# Side-chain swaps in an antibody against an ESAT-6-like protein

An arginine, long and positively charged, projects from a helix of the target, an ESAT-6-like protein from Paenibacillus. The surface around it is helical too, and largely polar. The binder is an antibody Fv.

Target sequence: MPTPQEIRRQAANVNSAAEDVRREQSKNDSSAGQSSTWWKGEAGDTYRKEYAEISQEITKLLNRLRDLQSQLSRLAAGVQRADEERARARAAEEAAQRALAAAAKKK

Starting design: VH: QVQLVQSGAEVKKPGASVKVSCKASGYFFLGYNIHWVRQAPGQGLEWMGRISPKDGDTKYAPRLQDRVTMTRDTSTSTVYMELSSLRSEDTAVYYCARLPNYWLSYWGQGTTVTVSS VL: DVVMTQSPLSLPVTLGQPASISCKSSQSLRSSGGGSYLNWFQQRPGQSPRRLIYWADRRDSGVPDRFSGSGSGTDFTLKISRVEAEDVGVYYCMQNLEDPSTFGQGTRLEIK

Predicted starting complex, target first:
């Protein structure tokens, strides 16, 4: 069972990958946008439209990666709550055993 | 610098139409939807619709669907919102905005449209 | 239409103190992939709105880290950890899961 820390590390890795993809998309968007200053006409217009479709699919991928990051964060929180609940149960068991031992010593 | 620059204020009579422009610069115009949001005096924000500059695809708020038309001109990186059959309750500031589902959002400066008899 | 309900509608706050604004939706804003499609906007007096938060808890670029969003499904909260004078304005939540996108009524934050 991965720890909450390990799960949060995976969420950070997903975020880092999404940021890398977003940075490359920004560079390509800028290049595609600037092409209109030197590449006019139907072929250039077609290129920019086709690139826009590709860029929008990349945006959908980025949304899915952000969604995965959110799912991992919720999982980490859930595992942490379960770990804390088990720790409280153990502490209560140990306290009960100490109380029984203390009561036995009085006699 | 990313900018969304809107056309100037308009005064209209009831029954007329208004067409507000929003010129985008500083980013890849075709890759991002533009939304239109309006705000009547002293009131909250109302989403009117959005347009995809790539192909001109639109979605409109159902309450406005019969009266609103959004278009774009890819050669000038400009979107337009036209609202017809104006009524006094259409008096508002009209905003265009780029609101992607990731960081970096931008709003135009707003265009005041006043409808009075 | 998805109804977005904010509370409080008026929020006087002392400088340097925290502020909290609630937003509830009439239906779940969680997509099939688990993200919540809830945004927060700030509108300072006389200015265009500015997005603070998207996806319920992600700050937009350039938004100070004293702003944070939380919540999922139908219950959402915007928090300001230490209110500054520049935070005066109206705050709106907005859902963008279902068409039409819809805003809450707004919460006016004022310094008392």
């Amino acid at each position: 069972m991965p720890t909450p820390q390990e799960i949060r590390r995976q969420a950070a890795n997903v975020n880092s990958a999404a940021e890398d993809v977003r940075r490359e998309q920004s560079k390509n968007d800028s290049s595609a946008g600037q092409s209109s200053t030197w590449w006019k006409g139907e072929a250039g217009d077609t290129y920019r439209k086709e690139y826009a479709e590709i860029s929008q699919e990349i945006t959908k991928l980025l949304n899915r990666l952000r969604d995965l990051q959110s799912q991992l964060s919720r999982l980490a929180a859930g595992v942490q709550r379960a770990d804390e609940e088990r720790a409280r149960a153990r502490a209560a068991e140990e306290a009960a055993q100490r109380a029984l031992a203390a009561a036995a010593k009085k006699k | 610098q990313v900018q969304l620059v809107q056309s100037g204020a308009e005064v209209k009579k009831p029954g007329a139409s208004v067409k507000v422009s929003c010129k985008a610069s500083g980013y890849f115009f075709l890759g991002y939807n533009i939304h239109w949001v309006r705000q009547a005096p002293g009131q909250g924000l109302e989403w009117m619709g959005r347009i995809s500059p790539k192909d001109g695809d639109t979605k409109y708020a159902p309450r406005l669907q019969d009266r609103v038309t959004m278009t774009r001109d890819t050669s000038t990186s400009t979107v337009y919102m036209e609202l017809s059959s104006l009524r006094s309750e259409d008096t508002a500031v009209y905003y265009c905005a780029r609101l992607p589902n990731y960081w970096l959002s931008y709003w135009g400066q707003g265009t005041t449209v006043t409808v009075s008899s | 239409d998805v109804v977005m309900t904010q509370s409080p509608l008026s929020l006087p706050v002392t400088l340097g103190q925290p502020a909290s604004i609630s937003c509830k939706s009439s239906q779940s804003l969680r997509s099939s992939g688990g993200g919540s499609y809830l945004n927060w906007f700030q509108q300072r007096p006389g200015q265009s709105p500015r997005r603070l938060i998207y996806w319920a808890d992600r700050r937009d670029s350039g938004v100070p880290d004293r702003f944070s969003g939380s919540g999922s499904g139908t219950d959402f909260t915007l928090k300001i950890s230490r209110v500054e004078a520049e935070d005066v304005g109206v705050y709106y939540c907005m859902q963008n899961l279902e068409d039409p996108s819809t805003f809450g009524q707004g919460t006016r934050l004022e310094i008392k």

Nothing here is measured: structures and binding effects alike are computational predictions. H: and L: mark the binder's heavy and light chains, and target residues have no prefix. Numbering runs sequentially along each chain. Each mutant is built on, and compared with, the best design so far.

## H:Y32R

Problem: Does H:Y32R in CDR-H1 strengthen predicted binding?

Solution: No, it roughly matches the start and is not kept. H:Tyr32 hydrogen-bonds to Asp29. Arginine could in principle form a salt bridge there, but it only grazes Asp29 and Gln25.

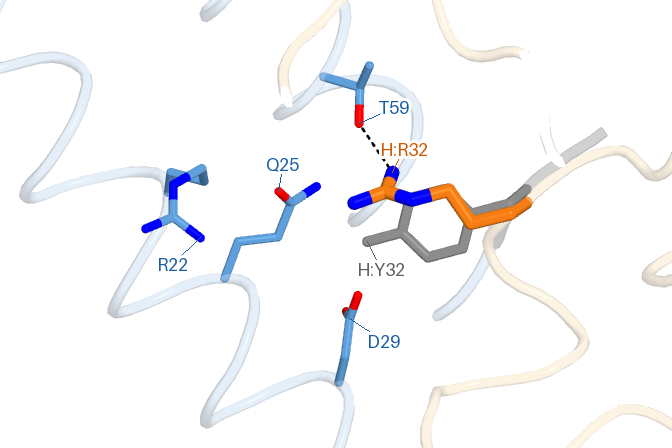
H:Y32R, with the old side chain gray, the new one orange, and target residues Arg22, Gln25, Asp29 and Thr59 blue. Throughout, dashed lines are the polar contacts of just the one model drawn; the discussion ignores those that don't recur across predictions.

## H:Y102D

Problem: Is H:Y102D in CDR-H3 better, worse or the same for predicted binding?

Solution: About the same, so tyrosine stays. Its ring rests against Arg22, whereas the aspartate merely brushes Thr59 and does not pair with that arginine. L:Trp55 also loses its packing against Asn63.

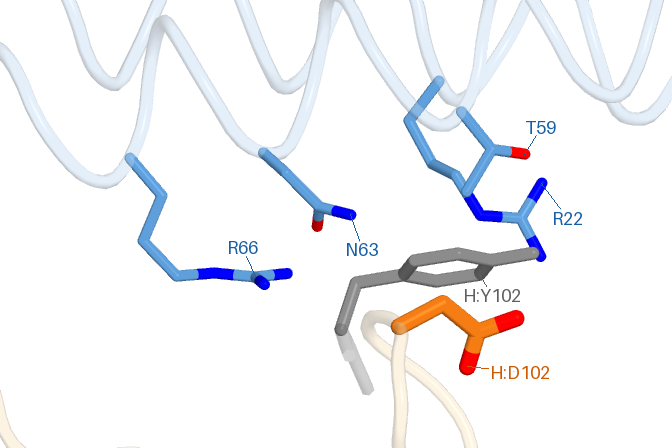
H:Y102D with Arg22, Thr59, Asn63 and Arg66.

## L:W55Y

Problem: How does L:W55Y in CDR-L2 affect binding strength?

Solution: Predicted strength decreases. L:Trp55 lies against Asn63 and Arg66, and with tyrosine the binder cannot be placed reliably. The smaller ring may cover those side chains less well.

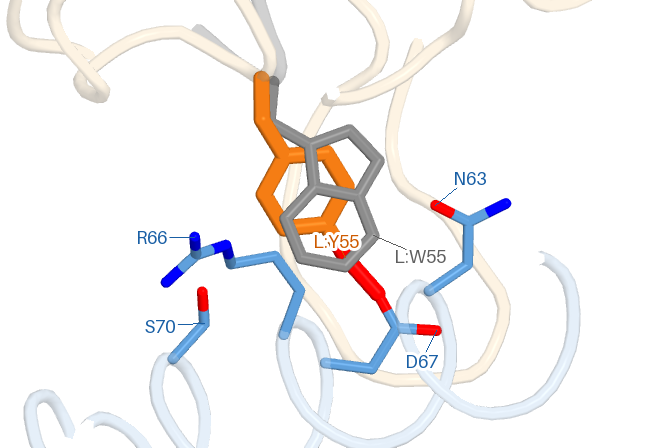
L:W55Y with Asn63, Arg66, Asp67 and Ser70.

## H:G31Q

Problem: Is H:G31Q in CDR-H1 an upgrade?

Solution: No, a predicted downgrade. H:Gly31 only skims Gln56, and the mutant's placement is uncertain. The loop may need glycine's small size or backbone freedom, though the contacts cannot confirm this.

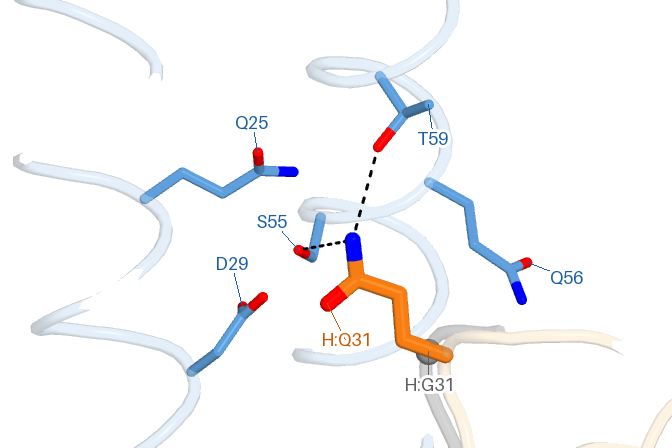
H:G31Q with Gln25, Asp29, Ser55, Gln56 and Thr59.

## H:W103D + L:Y54W + L:W55N

Problem: Should H:W103D + L:Y54W + L:W55N go into affinity maturation?

Solution: No, the set is predicted to undermine binding. Beforehand, H:Trp103 in CDR-H3 leans on Arg22, framework residue L:Tyr54 has no lasting target contact, and L:Trp55 covers Asn63 and Arg66. The mutant has no dependable pose, and its three swaps cannot be judged separately.

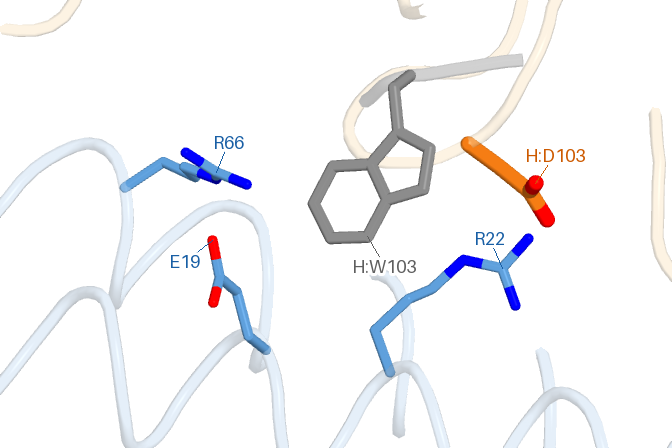
H:W103D with Glu19, Arg22 and Arg66, the mutant laid onto the earlier pose.

## H:F28W + H:Y32M + L:G33N

Problem: Does H:F28W + H:Y32M + L:G33N bring stronger binding?

Solution: No, predicted binding weakens, and the pose is unclear. H:Phe28 in CDR-H1 nestles among Asp29, Ala32, Gly33, Tyr51 and Ala52, where tryptophan may fit poorly. Methionine lacks the hydroxyl that H:Tyr32 offers Asp29, while L:Gly33 in CDR-L1 starts with only glancing contacts. Any of the swaps could contribute.

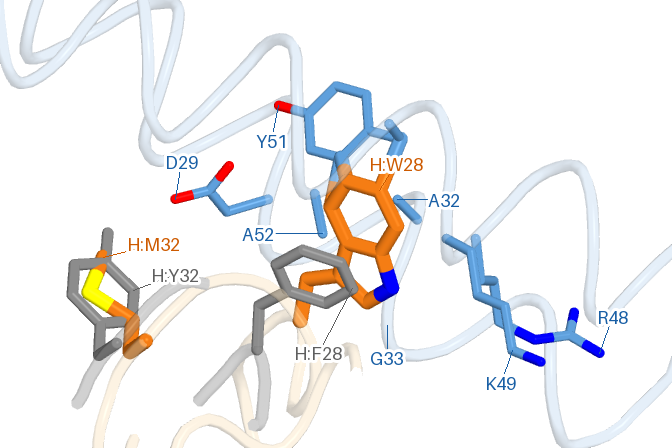
H:F28W + H:Y32M with Asp29, Ala32, Gly33, Arg48, Tyr51 and Ala52.

## H:F28L

Problem: Is H:F28L better, worse or the same for binding?

Solution: Worse, by prediction. Leucine keeps the position hydrophobic, yet no convincing pose emerges. The small Ala32, Gly33 and Ala52 probably form a shallow floor that suits a flat ring better than a branched side chain.

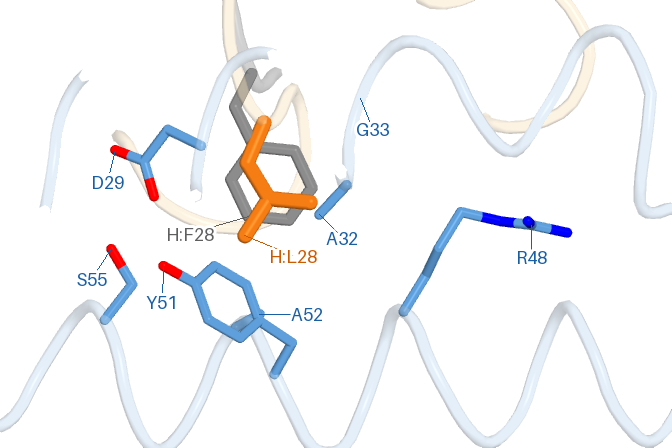
H:F28L with Asp29, Ala32, Gly33, Tyr51 and Ala52.

## L:W55D

Problem: What does L:W55D do to binding strength?

Solution: Computed strength falls. Aspartate might seem a natural partner for Arg66, but the complex becomes uncertain. Since tyrosine also does worse here, tryptophan's broad face against Asn63 and Arg66 is probably what matters.

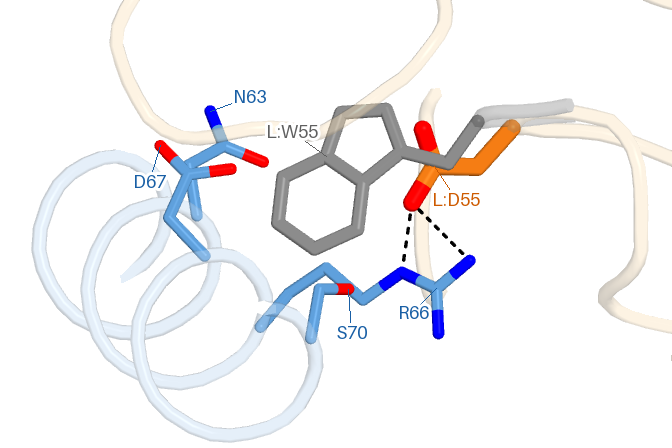
L:W55D with Asn63, Arg66, Asp67 and Ser70.

## H:S52Y

Problem: Is H:S52Y in CDR-H2 an upgrade?

Solution: No, it is modelled as a downgrade. H:Ser52 just reaches Gln56. A bulky ring may crowd that spot, although the mutant gives no trustworthy pose to check.

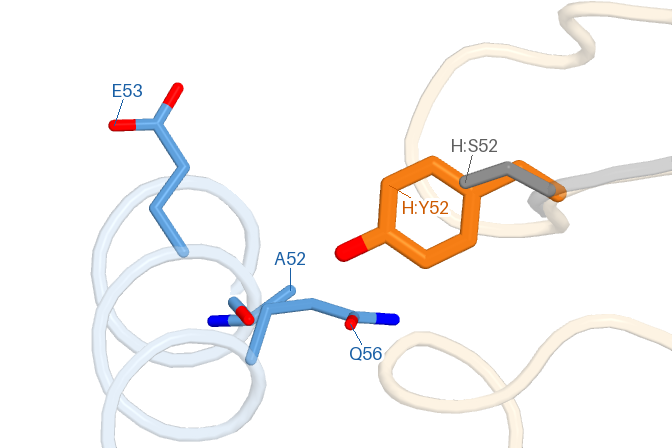
H:S52Y with Ala52, Glu53 and Gln56.

## H:W103D

Problem: Should H:W103D alone go into affinity maturation?

Solution: Yes, it is predicted to boost binding and is carried forward. Tryptophan simply rests on Arg22, whereas aspartate makes a salt bridge and a backbone hydrogen bond with it. H:Gly31 also gains a backbone hydrogen bond to Gln56. Charge pairing likely explains the gain, which points to the light-chain swaps as the trouble in the earlier triple mutant containing H:W103D.

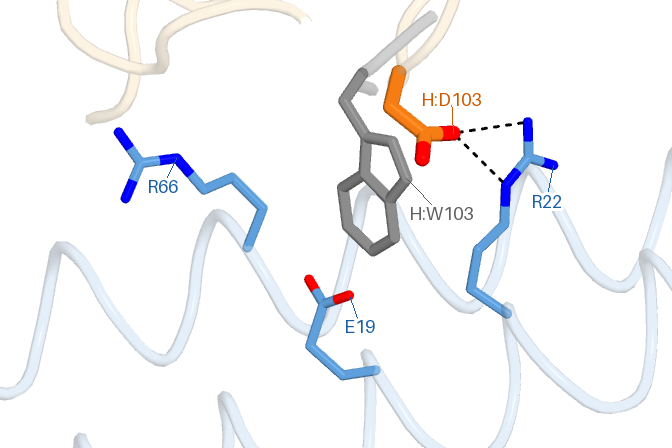
H:W103D with Glu19, Arg22 and Arg66.

## H:S52N

Problem: Does H:S52N give stronger binding than the best design so far?

Solution: Yes, predicted binding is far stronger, and the swap is kept. Serine has no steady contact by now, while asparagine hydrogen-bonds to Gln56. Its amide seems to supply reach without tyrosine's bulk.

The backbone bond to Gln56 passes from H:Gly31 to H:Leu30, H:Asn101 gains a hydrogen bond to Asn63, and H:Arg98 no longer sits near the like-charged Arg22. These wider shifts may contribute, although L:Trp55 loses some packing, against Asp67.

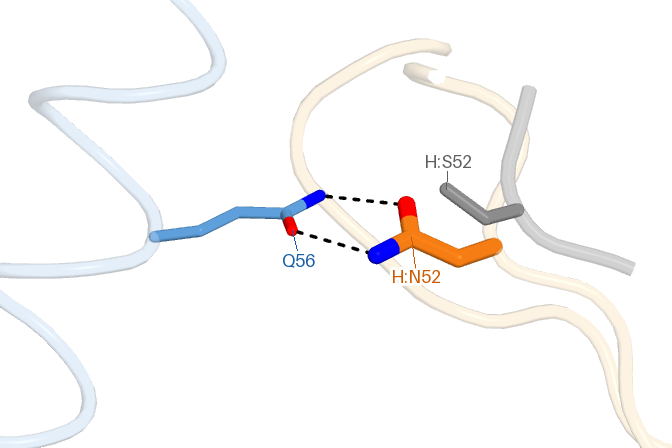
H:S52N with Gln56.

## L:R30L

Problem: Is L:R30L in CDR-L1 better, worse or the same?

Solution: Worse for predicted binding. L:Arg30 lies against Arg74 despite their shared charge, and leucine gives up that contact along with the repulsion. L:Trp55 loses its Asn63 packing and its backbone bond to Arg66, and L:Asp57 loses its salt bridge to Arg66. These losses may outweigh any electrostatic relief.

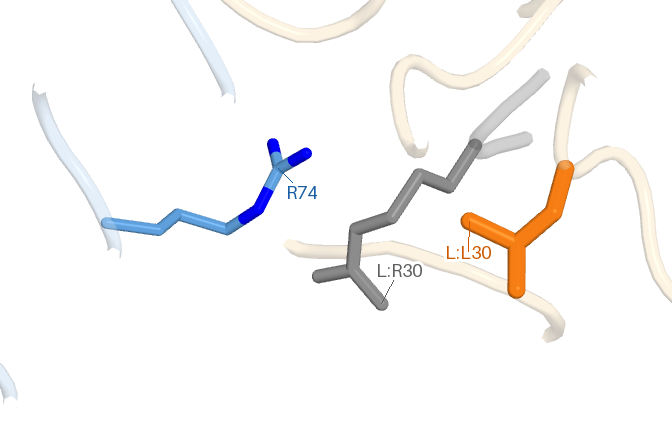
L:R30L with Arg74.

## L:R30L + L:G33N + L:R58N

Problem: What is the impact of L:R30L + L:G33N + L:R58N?

Solution: Predicted binding strength decreases. L:Leu30 again lacks a partner. L:Asn33 keeps a backbone bond to Gln71 and adds packing and a hydrogen bond with Asp67. In CDR-L2, L:Asn58 bonds to Arg66 in place of the arginine's bond to Asn15. However, hydrogen bonds vanish from H:Tyr32 to Arg22, L:Ser31 to Asp67 and L:Trp55 to Arg66, so local gains apparently carry costs elsewhere.

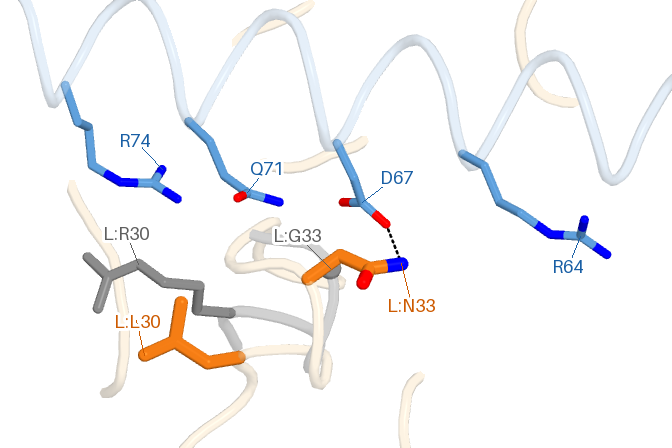
L:G33N + L:R30L with Arg64, Asp67, Gln71 and Arg74.

## H:K54S + L:R30L + L:R58N

Problem: Is H:K54S + L:R30L + L:R58N an upgrade?

Solution: No, a computed downgrade. H:Lys54 in CDR-H2 stretches along Ala52, Glu53 and Gln56, hydrogen-bonding to the last, while serine hardly reaches the surface. L:Leu30 holds no contact, and L:Asn58 bonds to Ser70. The salt bridge from H:Asp103 to Arg22 disappears, as do hydrogen bonds from H:Tyr32 to Arg22 and H:Asn101 to Asn63. No single swap can take the blame.

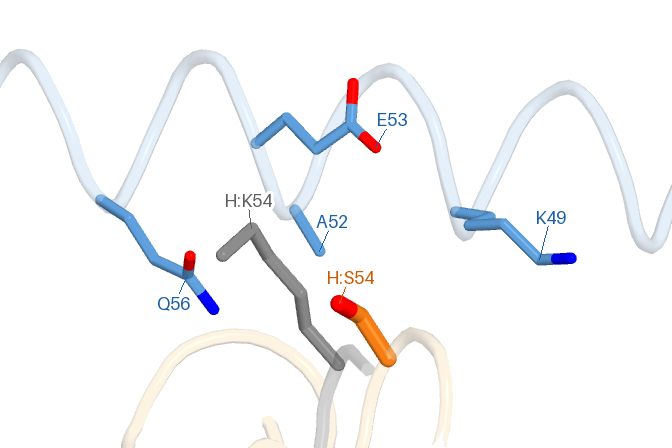
H:K54S with Lys49, Ala52, Glu53 and Gln56.

## H:N52W + H:K54S + L:G35Y

Problem: Does H:N52W + H:K54S + L:G35Y belong in affinity maturation?

Solution: No, predicted binding suffers badly, with no reliable pose. The heavy-chain swaps remove side chains that hydrogen-bond to Gln56. In CDR-L1, tyrosine replaces a glycine with a backbone bond to Asp67. Lost bonds and added bulk are both plausible causes.

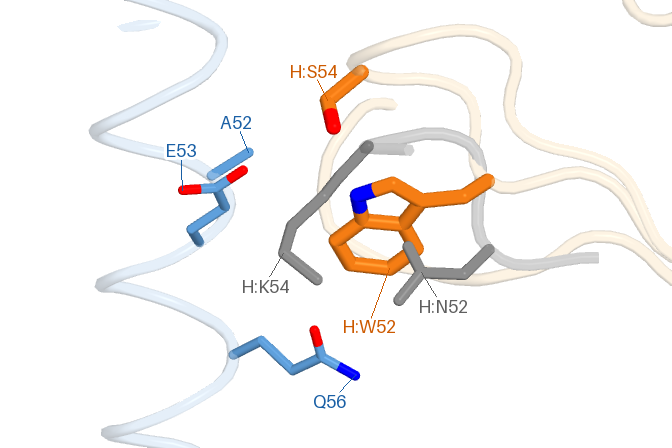
H:K54S + H:N52W with Ala52, Glu53 and Gln56.

## H:F28R + H:N101S + H:Y102T

Problem: Does H:F28R + H:N101S + H:Y102T strengthen binding?

Solution: No, modelled binding weakens greatly, and the placement is doubtful. The swaps put a charge in the largely nonpolar seat of H:Phe28, shorten the side chain bonded to Asn63, and remove a ring lying on Ala18, Arg22 and Leu62. The leucine result makes H:F28R a suspect, but it is not isolated here.

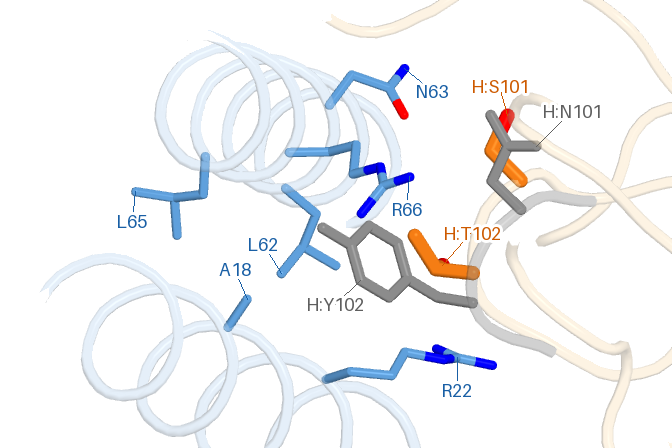
H:Y102T + H:N101S with Ala18, Arg22, Leu62 and Asn63, the mutant laid onto the earlier pose.

## L:R30L + L:S31K + L:G33N

Problem: Is L:R30L + L:S31K + L:G33N better, worse or the same?

Solution: Better for predicted binding, and all three swaps are kept. L:Leu30 only brushes Arg74, and L:Lys31 grazes Asp67 without serine's hydrogen bond. The backbone bond at L:33 moves from Gln71 to Arg74. Meanwhile L:Ser32 gains a backbone bond to Gln71, L:Tyr37 bonds to Asp67, and H:Phe28 adds packing against Arg48.

CDR-L1 seems to settle differently as a whole. L:R30L does worse alone, and also with L:G33N + L:R58N, so the credit goes to the combination.

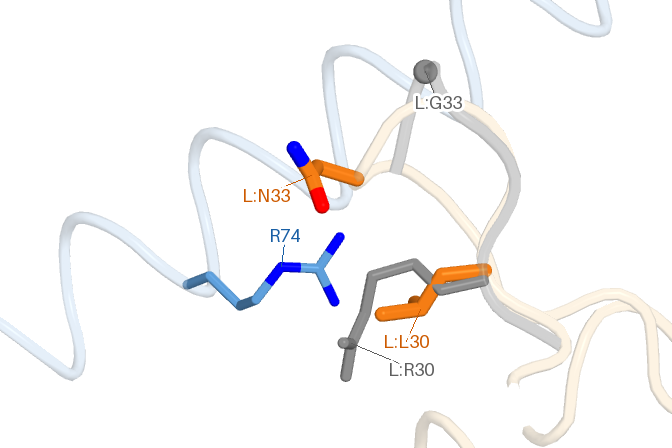
L:G33N + L:R30L with Arg74, the old binder laid onto the new pose.

## H:K54D + H:N101W + L:N33R

Problem: How does H:K54D + H:N101W + L:N33R affect binding strength?

Solution: Predicted strength drops sharply, and no clear pose remains. Aspartate replaces a lysine lying against the acidic Glu53, tryptophan replaces the amide bonded to Asn63, and arginine arrives beside Arg74. Repulsion and crowding are plausible, but their shares are unknown.

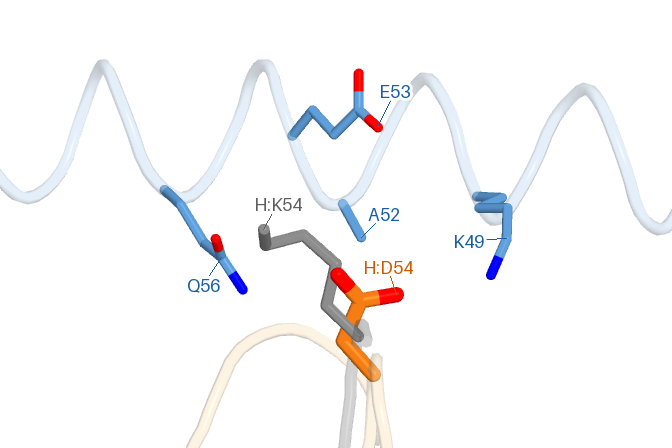
H:K54D with Lys49, Ala52, Glu53 and Gln56.

## The resulting design

The overall best carries H:S52N + H:W103D + L:R30L + L:S31K + L:G33N. It is predicted to bind far better than the start, with a confidently modelled interface.

Final design: VH: QVQLVQSGAEVKKPGASVKVSCKASGYFFLGYNIHWVRQAPGQGLEWMGRINPKDGDTKYAPRLQDRVTMTRDTSTSTVYMELSSLRSEDTAVYYCARLPNYDLSYWGQGTTVTVSS VL: DVVMTQSPLSLPVTLGQPASISCKSSQSLLKSNGGSYLNWFQQRPGQSPRRLIYWADRRDSGVPDRFSGSGSGTDFTLKISRVEAEDVGVYYCMQNLEDPSTFGQGTRLEIK

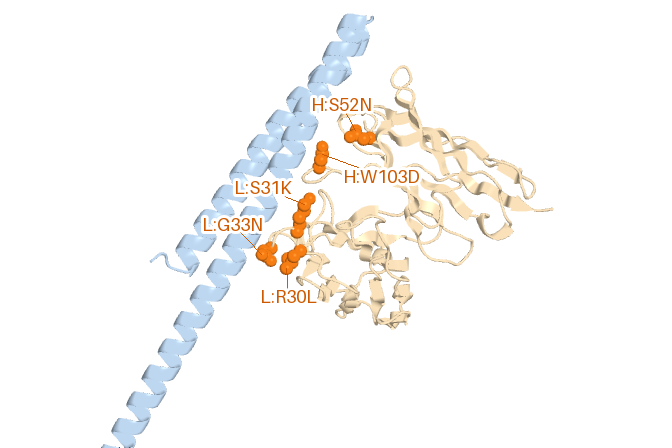
The final complex, target pale blue and binder pale orange, with side chains that differ from the start as orange spheres.

## What this target wants

The predictions favor compact polar partners at two spots: aspartate at H:103 for Arg22, and asparagine at H:52 for Gln56. They also favor keeping two particular rings, H:Phe28 over Ala32, Gly33 and Ala52, and L:Trp55 across Asn63 and Arg66.

Supporting contacts, less directly tested, come from H:Tyr32 and H:Tyr102 around Arg22, the long H:Lys54 along Glu53, the amide of H:Asn101 at Asn63, and the acidic L:Asp57 at Arg66. CDR-L1 meets Asp67, Gln71 and Arg74 mostly through backbone hydrogen bonds, and its swaps are best judged together.

The predictions discourage leucine at H:28, smaller side chains at L:55, glutamine at H:31 and large rings at H:52. They also caution against choosing by charge alone: an opposite charge nearby need not form a salt bridge, and removing a like charge can cost useful contacts.